A nanobody against a HicA family toxin

The starting design is a 124-residue nanobody that sits against its target with all three CDR loops and a little of its framework. The target is a HicA family toxin of a type II toxin-antitoxin system from unclassified Caudoviricetes, possibly a single domain of the protein. Every structure and outcome here is a computed prediction, not a laboratory measurement.

Target sequence: MARRKQKRRDFEVAEQLGWVNEGRTKSGHYRLRHPVSGQVYIVAGTGGRGRGTANAVSALRRMTPA

Starting nanobody: EVQLVESGGGLVQPGGSLRLSCAASGRTDNINFMGWYRQAPGKGRELVAGIITTSGYKGYADSVKGRFTISRDNAKNTLYLQMNSLRPEDTAVYYCAFIRRRGSGDPFLHYRYWGQGTLVTVSS

Numbering runs sequentially along each chain and follows no antibody scheme. On one side of the interface, binder residues F33, L47, I52 and Y57 gather around the target loop carrying H34, P35 and V36. On the other, in CDR3, D106 meets target R8, P107 rests against target F11 and Y30, I99 and H110 cover target V20, and F108 and H110 hydrogen-bond to target N21. A target helix offers E15 for hydrogen bonds with binder N32 and H110, and the backbone of Q16 for one with binder T54.

The combined F33W and R101N change is predicted to hurt binding severely. In CDR1, tryptophan keeps the phenylalanine's contact with target P35 and extends to V36. In CDR3, asparagine hydrogen-bonds to target E15, which arginine only grazes, and binder T54 gains contact with target Q16. These added contacts do not explain the loss, and the starting design remains the parent sequence.

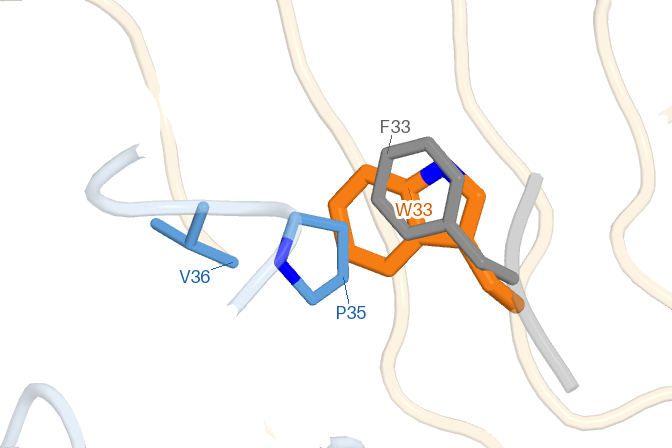
F33W beside target P35 and V36, with the old side chain in gray, the new one in orange and target residues in blue. Only one of the repeated predictions is pictured each time, with dashes for its possible hydrogen bonds; the text counts only contacts that most of the models share.

Set against the parent sequence, the F108H variant has better predicted binding. Both residues hydrogen-bond to target N21 through their backbone, and neighboring binder L109 now lies against N21 too. A smaller, more polar ring may suit this polar part of the target. The variant becomes the parent sequence.

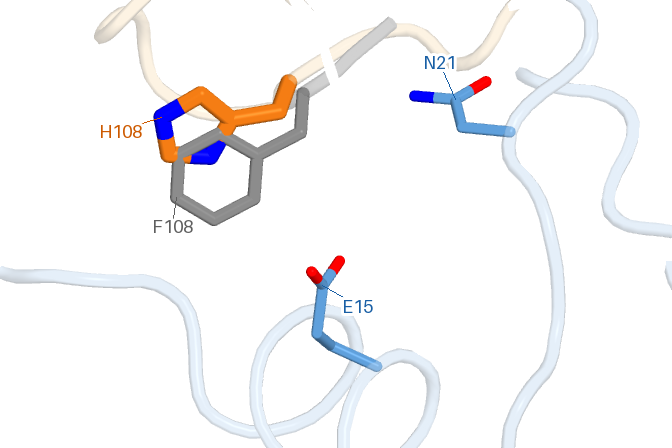
F108H with target E15 and N21.

With G59I, the modelled complex seems far more loosely bound. This CDR2 glycine just brushes target V36, and with isoleucine in its place the nanobody cannot be positioned reliably. There may be too little room for a branched side chain, and the replacement is dropped.

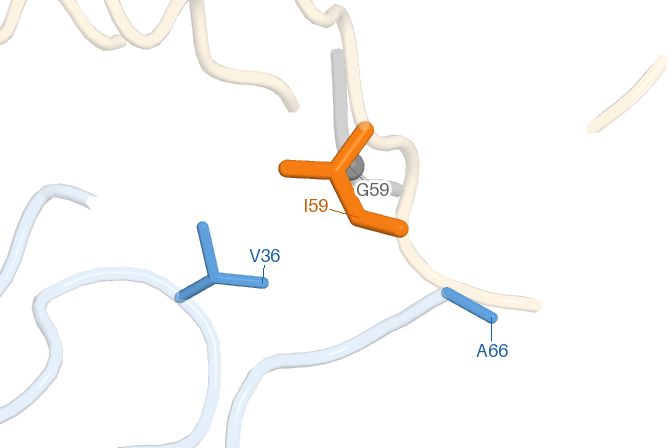
G59I with target V36 and A66.

When R101K is introduced, the complex is predicted to be about as tight as before. In the current parent sequence, R101 lies along target E15 and forms a salt bridge with it. Lysine does both, which suggests that either positive side chain will serve, although binder H110 loses its hydrogen bond to E15. Arginine stays.

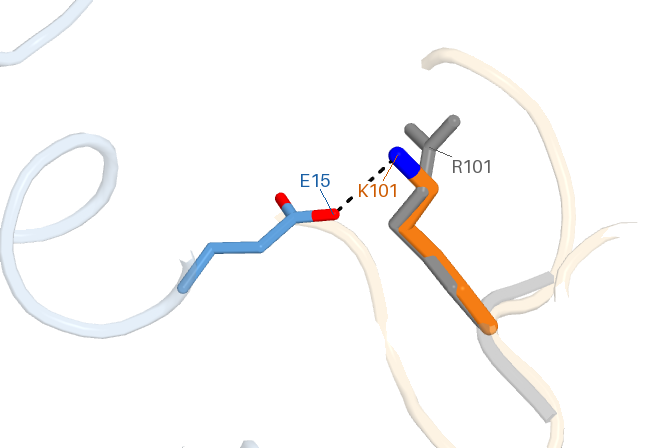
R101K with target E15.

As for N32T with P107V, expected binding stays about where it was. Threonine in CDR1 gives up the asparagine's hydrogen bond to target E15, and binder H110 loses its own, while valine takes over the proline's contacts with target F11 and Y30. That aromatic pair appears to accept either compact nonpolar residue. The variant is not kept.

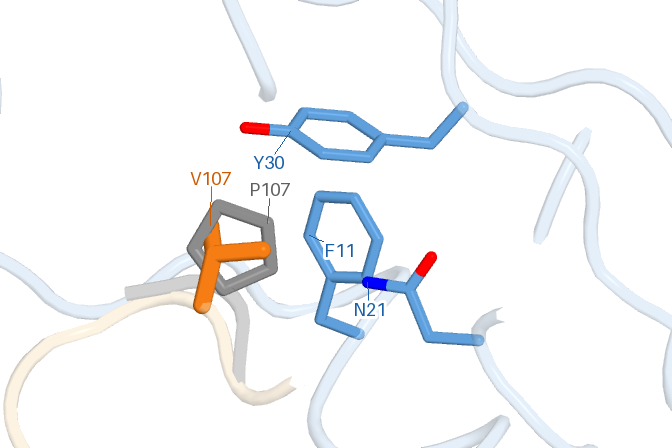
P107V with target F11, N21 and Y30.

The R112K change is roughly neutral for predicted binding. Neither side chain makes lasting contact with the target from this CDR3 position, and the charge is conserved, which probably accounts for the tolerance. Binder L109 loses touch with target N21 at no evident cost. The parent sequence is unchanged.

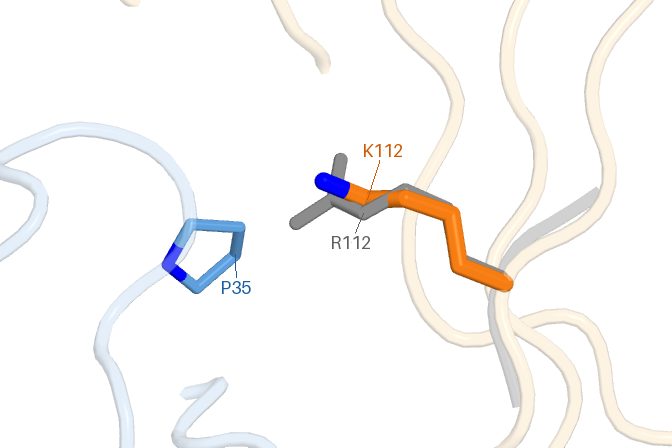
R112K with target P35.

The variant carrying I52V and Y57K is computed to bind about as well as the parent sequence. In CDR2, I52 nestles against target G18, H34, P35 and V36, whereas the shorter valine only skims that area. Y57 covers target V36, P65 and A66, whereas lysine finds no regular partner. The contact of binder L109 with target N21 and the hydrogen bond of binder H110 to target E15 also go. The contacts do not explain why so much can be spared, and neither replacement is adopted.

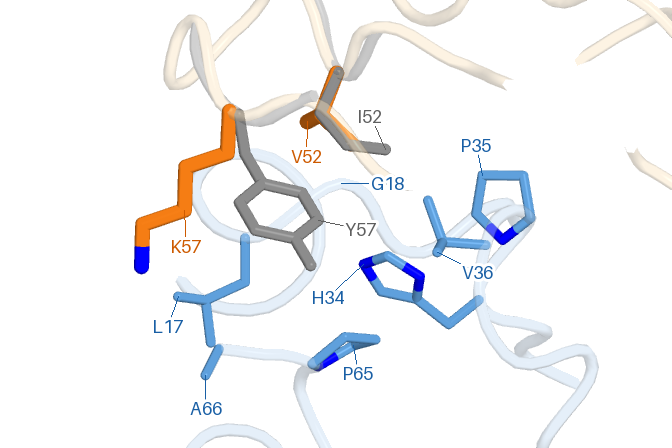
I52V and Y57K with target G18, H34, P35, V36, P65 and A66.

With G59L and R101S, the complex seems much looser in prediction. No dependable binding arrangement emerges, so the new contacts are unknown. Leucine adds bulk beside target V36, and serine cannot reproduce the arginine's salt bridge to target E15. Either could contribute, and both are discarded.

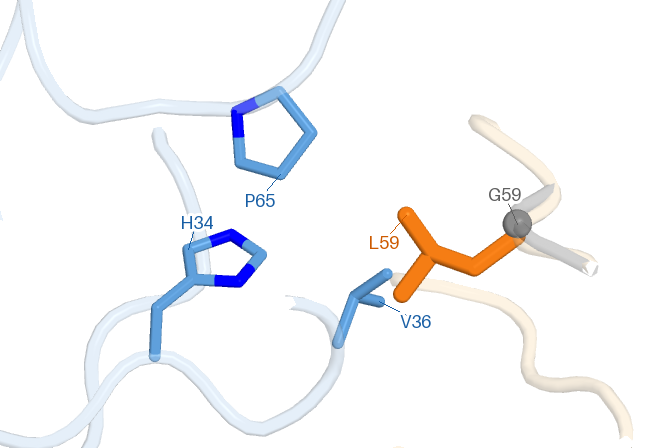
G59L, with the variant laid onto the earlier design's pose, beside target H34, V36 and P65.

When F33V and H110V are introduced, the predicted complex is far weaker, and its geometry is again uncertain. In the parent sequence, F33 leans on target P35, while H110 touches target V20 and N21 and hydrogen-bonds to E15 and the N21 backbone. Trading both rings for small valines plausibly removes support from both sides of the interface at once. The parent sequence stands.

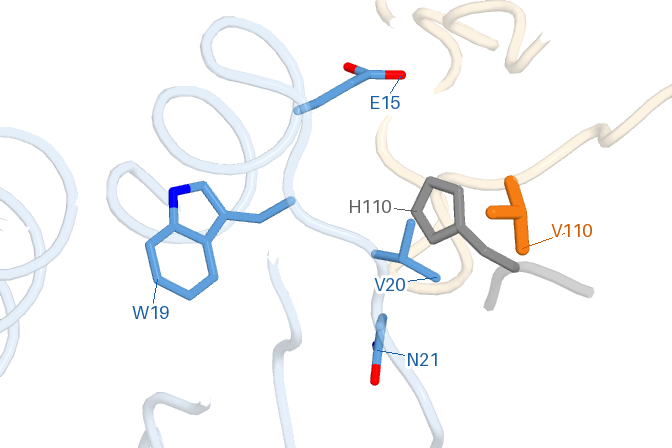
H110V with target E15, W19, V20 and N21.

In the case of R101T, computed binding gets worse. Short, uncharged threonine hardly reaches target E15, so the salt bridge disappears. Binder N32 and H110 also lose their hydrogen bonds to E15, and L109 leaves target N21. Taken with the tolerated lysine, this suggests that position 101 benefits from length and positive charge. Arginine is retained.

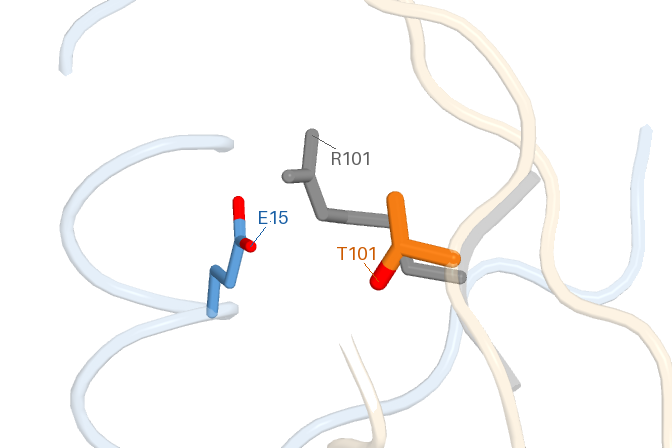
R101T with target E15.

The joint I52M and P107L change is expected to hurt binding badly. Methionine meets the same target residues as isoleucine, namely G18, H34, P35 and V36, and leucine, like proline, meets target F11 and Y30. Binder D106 even gains a hydrogen bond to the backbone of target K7. The contacts offer no explanation, though one or both longer side chains may fit less well. The pair is set aside.

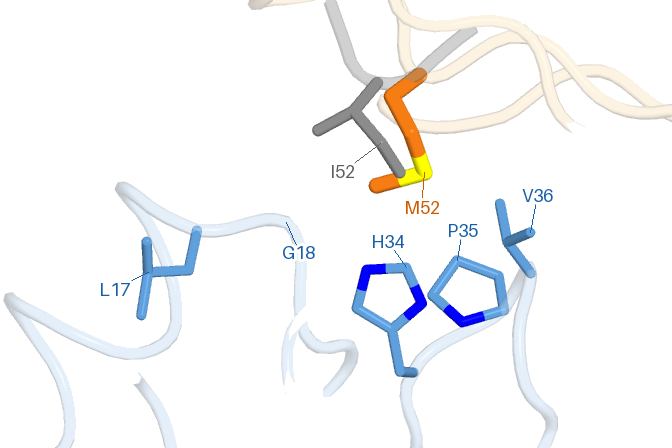
I52M with target L17, G18, H34, P35 and V36.

Compared with the parent sequence, the variant with P107V and Y111K is predicted to bind better. Valine preserves the proline's contacts with target F11 and Y30, and neither tyrosine nor lysine at binder position 111 engages the target consistently. The contacts therefore do not reveal the source of the gain, and since neither replacement is tried alone, neither can take the credit. Both enter the parent sequence.

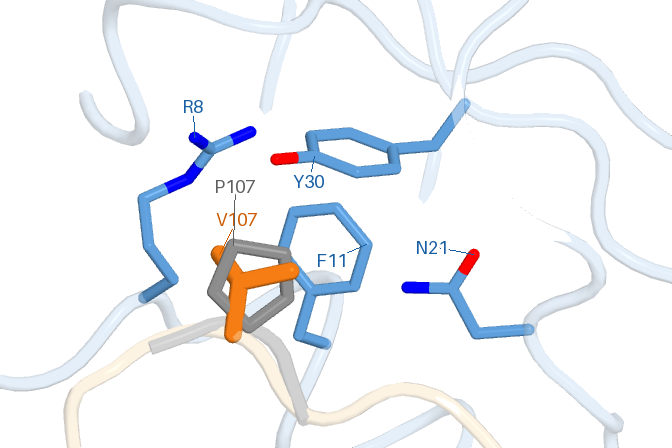
P107V with target R8, F11, N21 and Y30.

With I52Y and G59L, the computed complex seems far more loosely bound, and the nanobody has no well-defined placement. Both replacements enlarge the CDR2 surface facing target V36, where isoleucine already makes close contact and glycine lies just within reach. Crowding is a reasonable inference, and neither is carried forward.

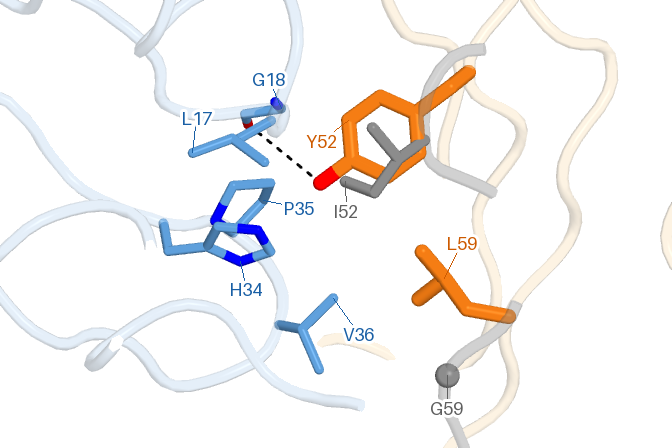
I52Y and G59L with target L17, G18, H34, P35 and V36.

When N32I and S55T are introduced, the modelled complex is tighter. Isoleucine lies against target E15 where asparagine forms a hydrogen bond, and threonine in CDR2 grazes target L17 as well as the Q16 that serine brushes. CDR3 also adjusts: H108 now touches and hydrogen-bonds to target E15, and V107 takes over its backbone hydrogen bond to target N21. Binder T54 loses a hydrogen bond to the E15 backbone, and R101 lies less closely along E15 while keeping its salt bridge. The gain may come from this reorganization, but it cannot be assigned to one replacement. The variant becomes the parent sequence.

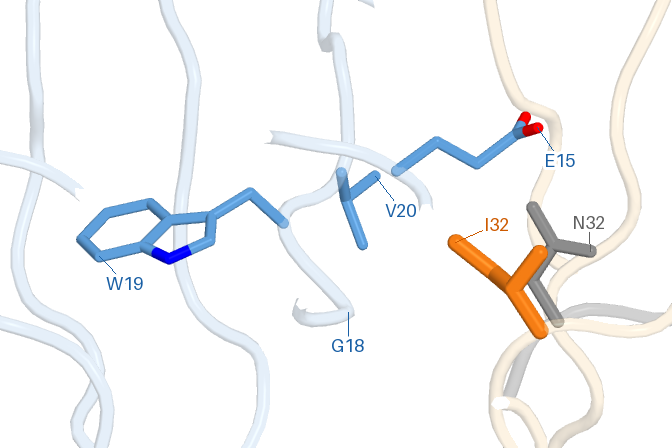
N32I with target E15, G18, W19 and V20.

As for V107R with H108I, predicted binding gets worse. Arginine abandons the valine's place against target F11 and Y30. Isoleucine picks up the backbone hydrogen bond to target N21 but lacks the histidine's contacts with E12 and E15. Binder L109 also leaves target Y30, although R101 gains contact with target E15 and H110 with target N21. A charge facing the aromatic patch and a hydrocarbon facing the acidic one both look like poor matches. The variant is dropped.

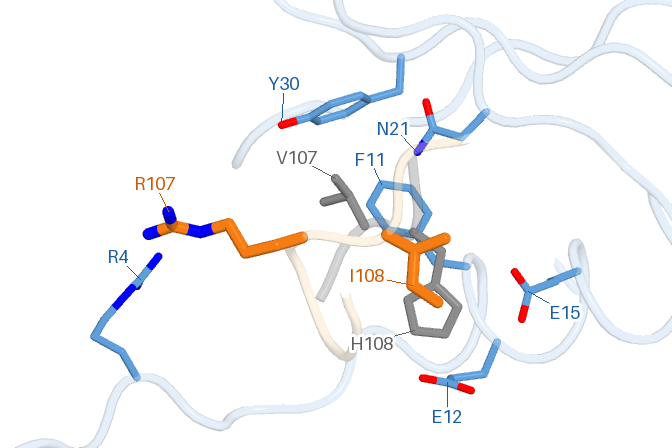
H108I and V107R with target R4, F11, E12, E15, N21 and Y30.

The G59L change on its own sharply hurts predicted binding. Leucine presses against target V36, which glycine hardly reaches, but binder I52 loses target H34 and P35, and binder Y57 loses target P65. The new side chain seems to prop its neighbors away from the surface, an interpretation consistent with every variant that enlarges position 59. Glycine stays.

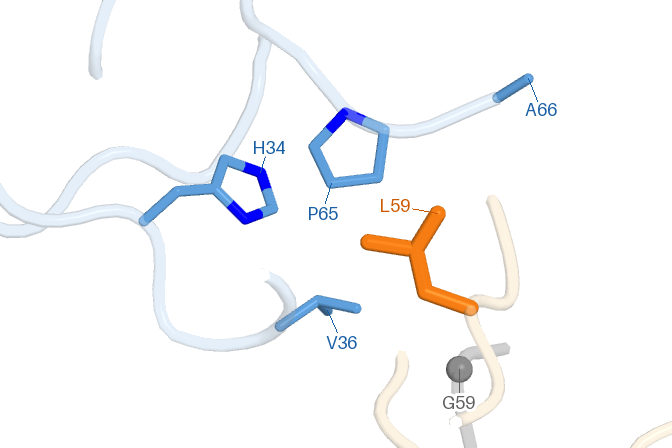
G59L with target H34, V36, P65 and A66.

The variant with V107P and H108F, which restores two starting residues, is computed to bind far worse than the parent sequence. Proline still meets target F11 and Y30, and the backbone hydrogen bond to target N21 returns to position 108. Phenylalanine touches target K7 and E15 but lacks the histidine's contact with E12 and hydrogen bond to E15. Binder I32, T54 and L109 lose their packing against target E15, Q16 and N21 respectively, while H110 moves against N21. The result fits a preference for a polar ring at position 108, though proline may share the blame. Neither reversion is kept.

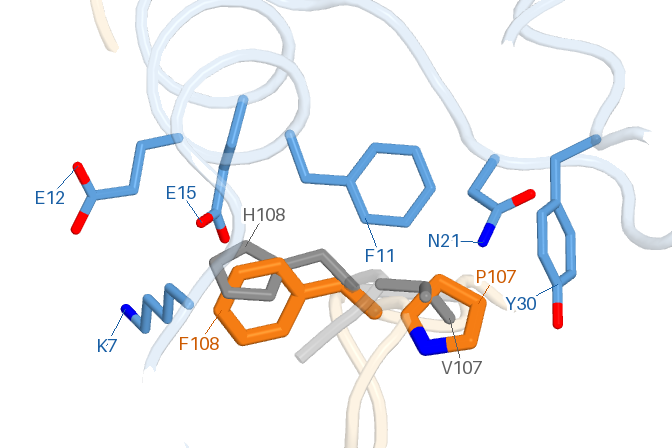
H108F and V107P with target K7, F11, E12, E15, N21 and Y30.

With H110Y, the modelled complex seems about as tightly bound. Tyrosine, like histidine, hydrogen-bonds to target E15 and lies against E15 and V20. It also touches target N21, but without the histidine's hydrogen bonds there. Binder V107 loses its bond to N21, and L109 leaves target N21 and Y30. New hydrogen bonds may compensate, from binder T54 to the target E15 backbone and from binder H108 to target E12 and the F11 backbone. Histidine is retained.

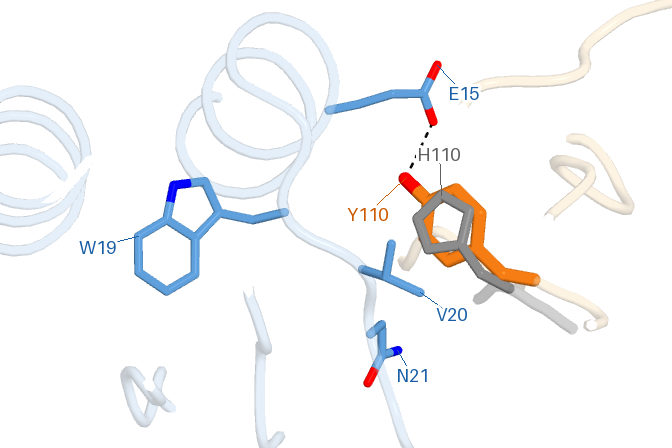
H110Y with target E15, W19, V20 and N21.

The best design overall carries N32I, S55T, P107V, F108H and Y111K. It is predicted to bind far better than the starting design, and its interface is modelled with confidence.

Final nanobody: EVQLVESGGGLVQPGGSLRLSCAASGRTDNIIFMGWYRQAPGKGRELVAGIITTTGYKGYADSVKGRFTISRDNAKNTLYLQMNSLRPEDTAVYYCAFIRRRGSGDVHLHKRYWGQGTLVTVSS

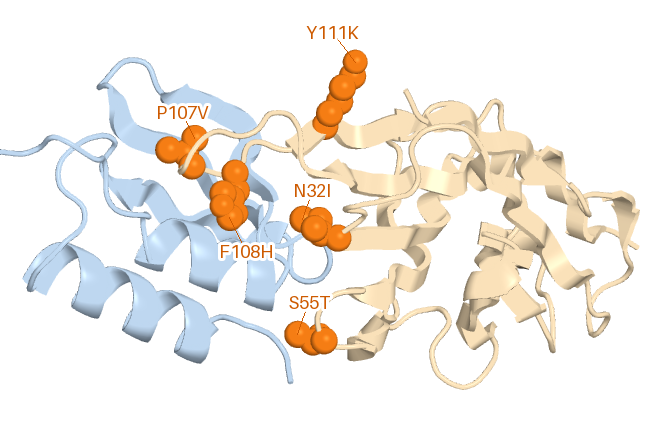
The whole final complex, with the target in pale blue, the binder in pale orange and the side chains that differ from the start as orange spheres.

The predictions favor a binder that surrounds target E15 with complementary side chains: a long, positive arginine or lysine at position 101, histidine in preference to phenylalanine at 108, and a hydrogen-bonding ring, histidine or tyrosine, at 110. They also favor a compact nonpolar residue at 107 against target F11 and Y30, with the CDR3 backbone hydrogen-bonded to target N21. Binder I32 with T55, and V107 with K111, are supported as pairs.

Around target P35 and V36, the favored arrangement keeps the nonpolar contacts of binder F33, L47 and I52 and, most clearly, glycine at 59. Valine at 52 together with lysine at 57 is tolerated, as is lysine at 112. The things to avoid are bulk at 59 and a short, neutral residue at 101. On the weaker evidence of paired replacements, the predictions also disfavor tryptophan or valine at 33, methionine or tyrosine at 52, leucine or arginine at 107, isoleucine at 108 and valine at 110.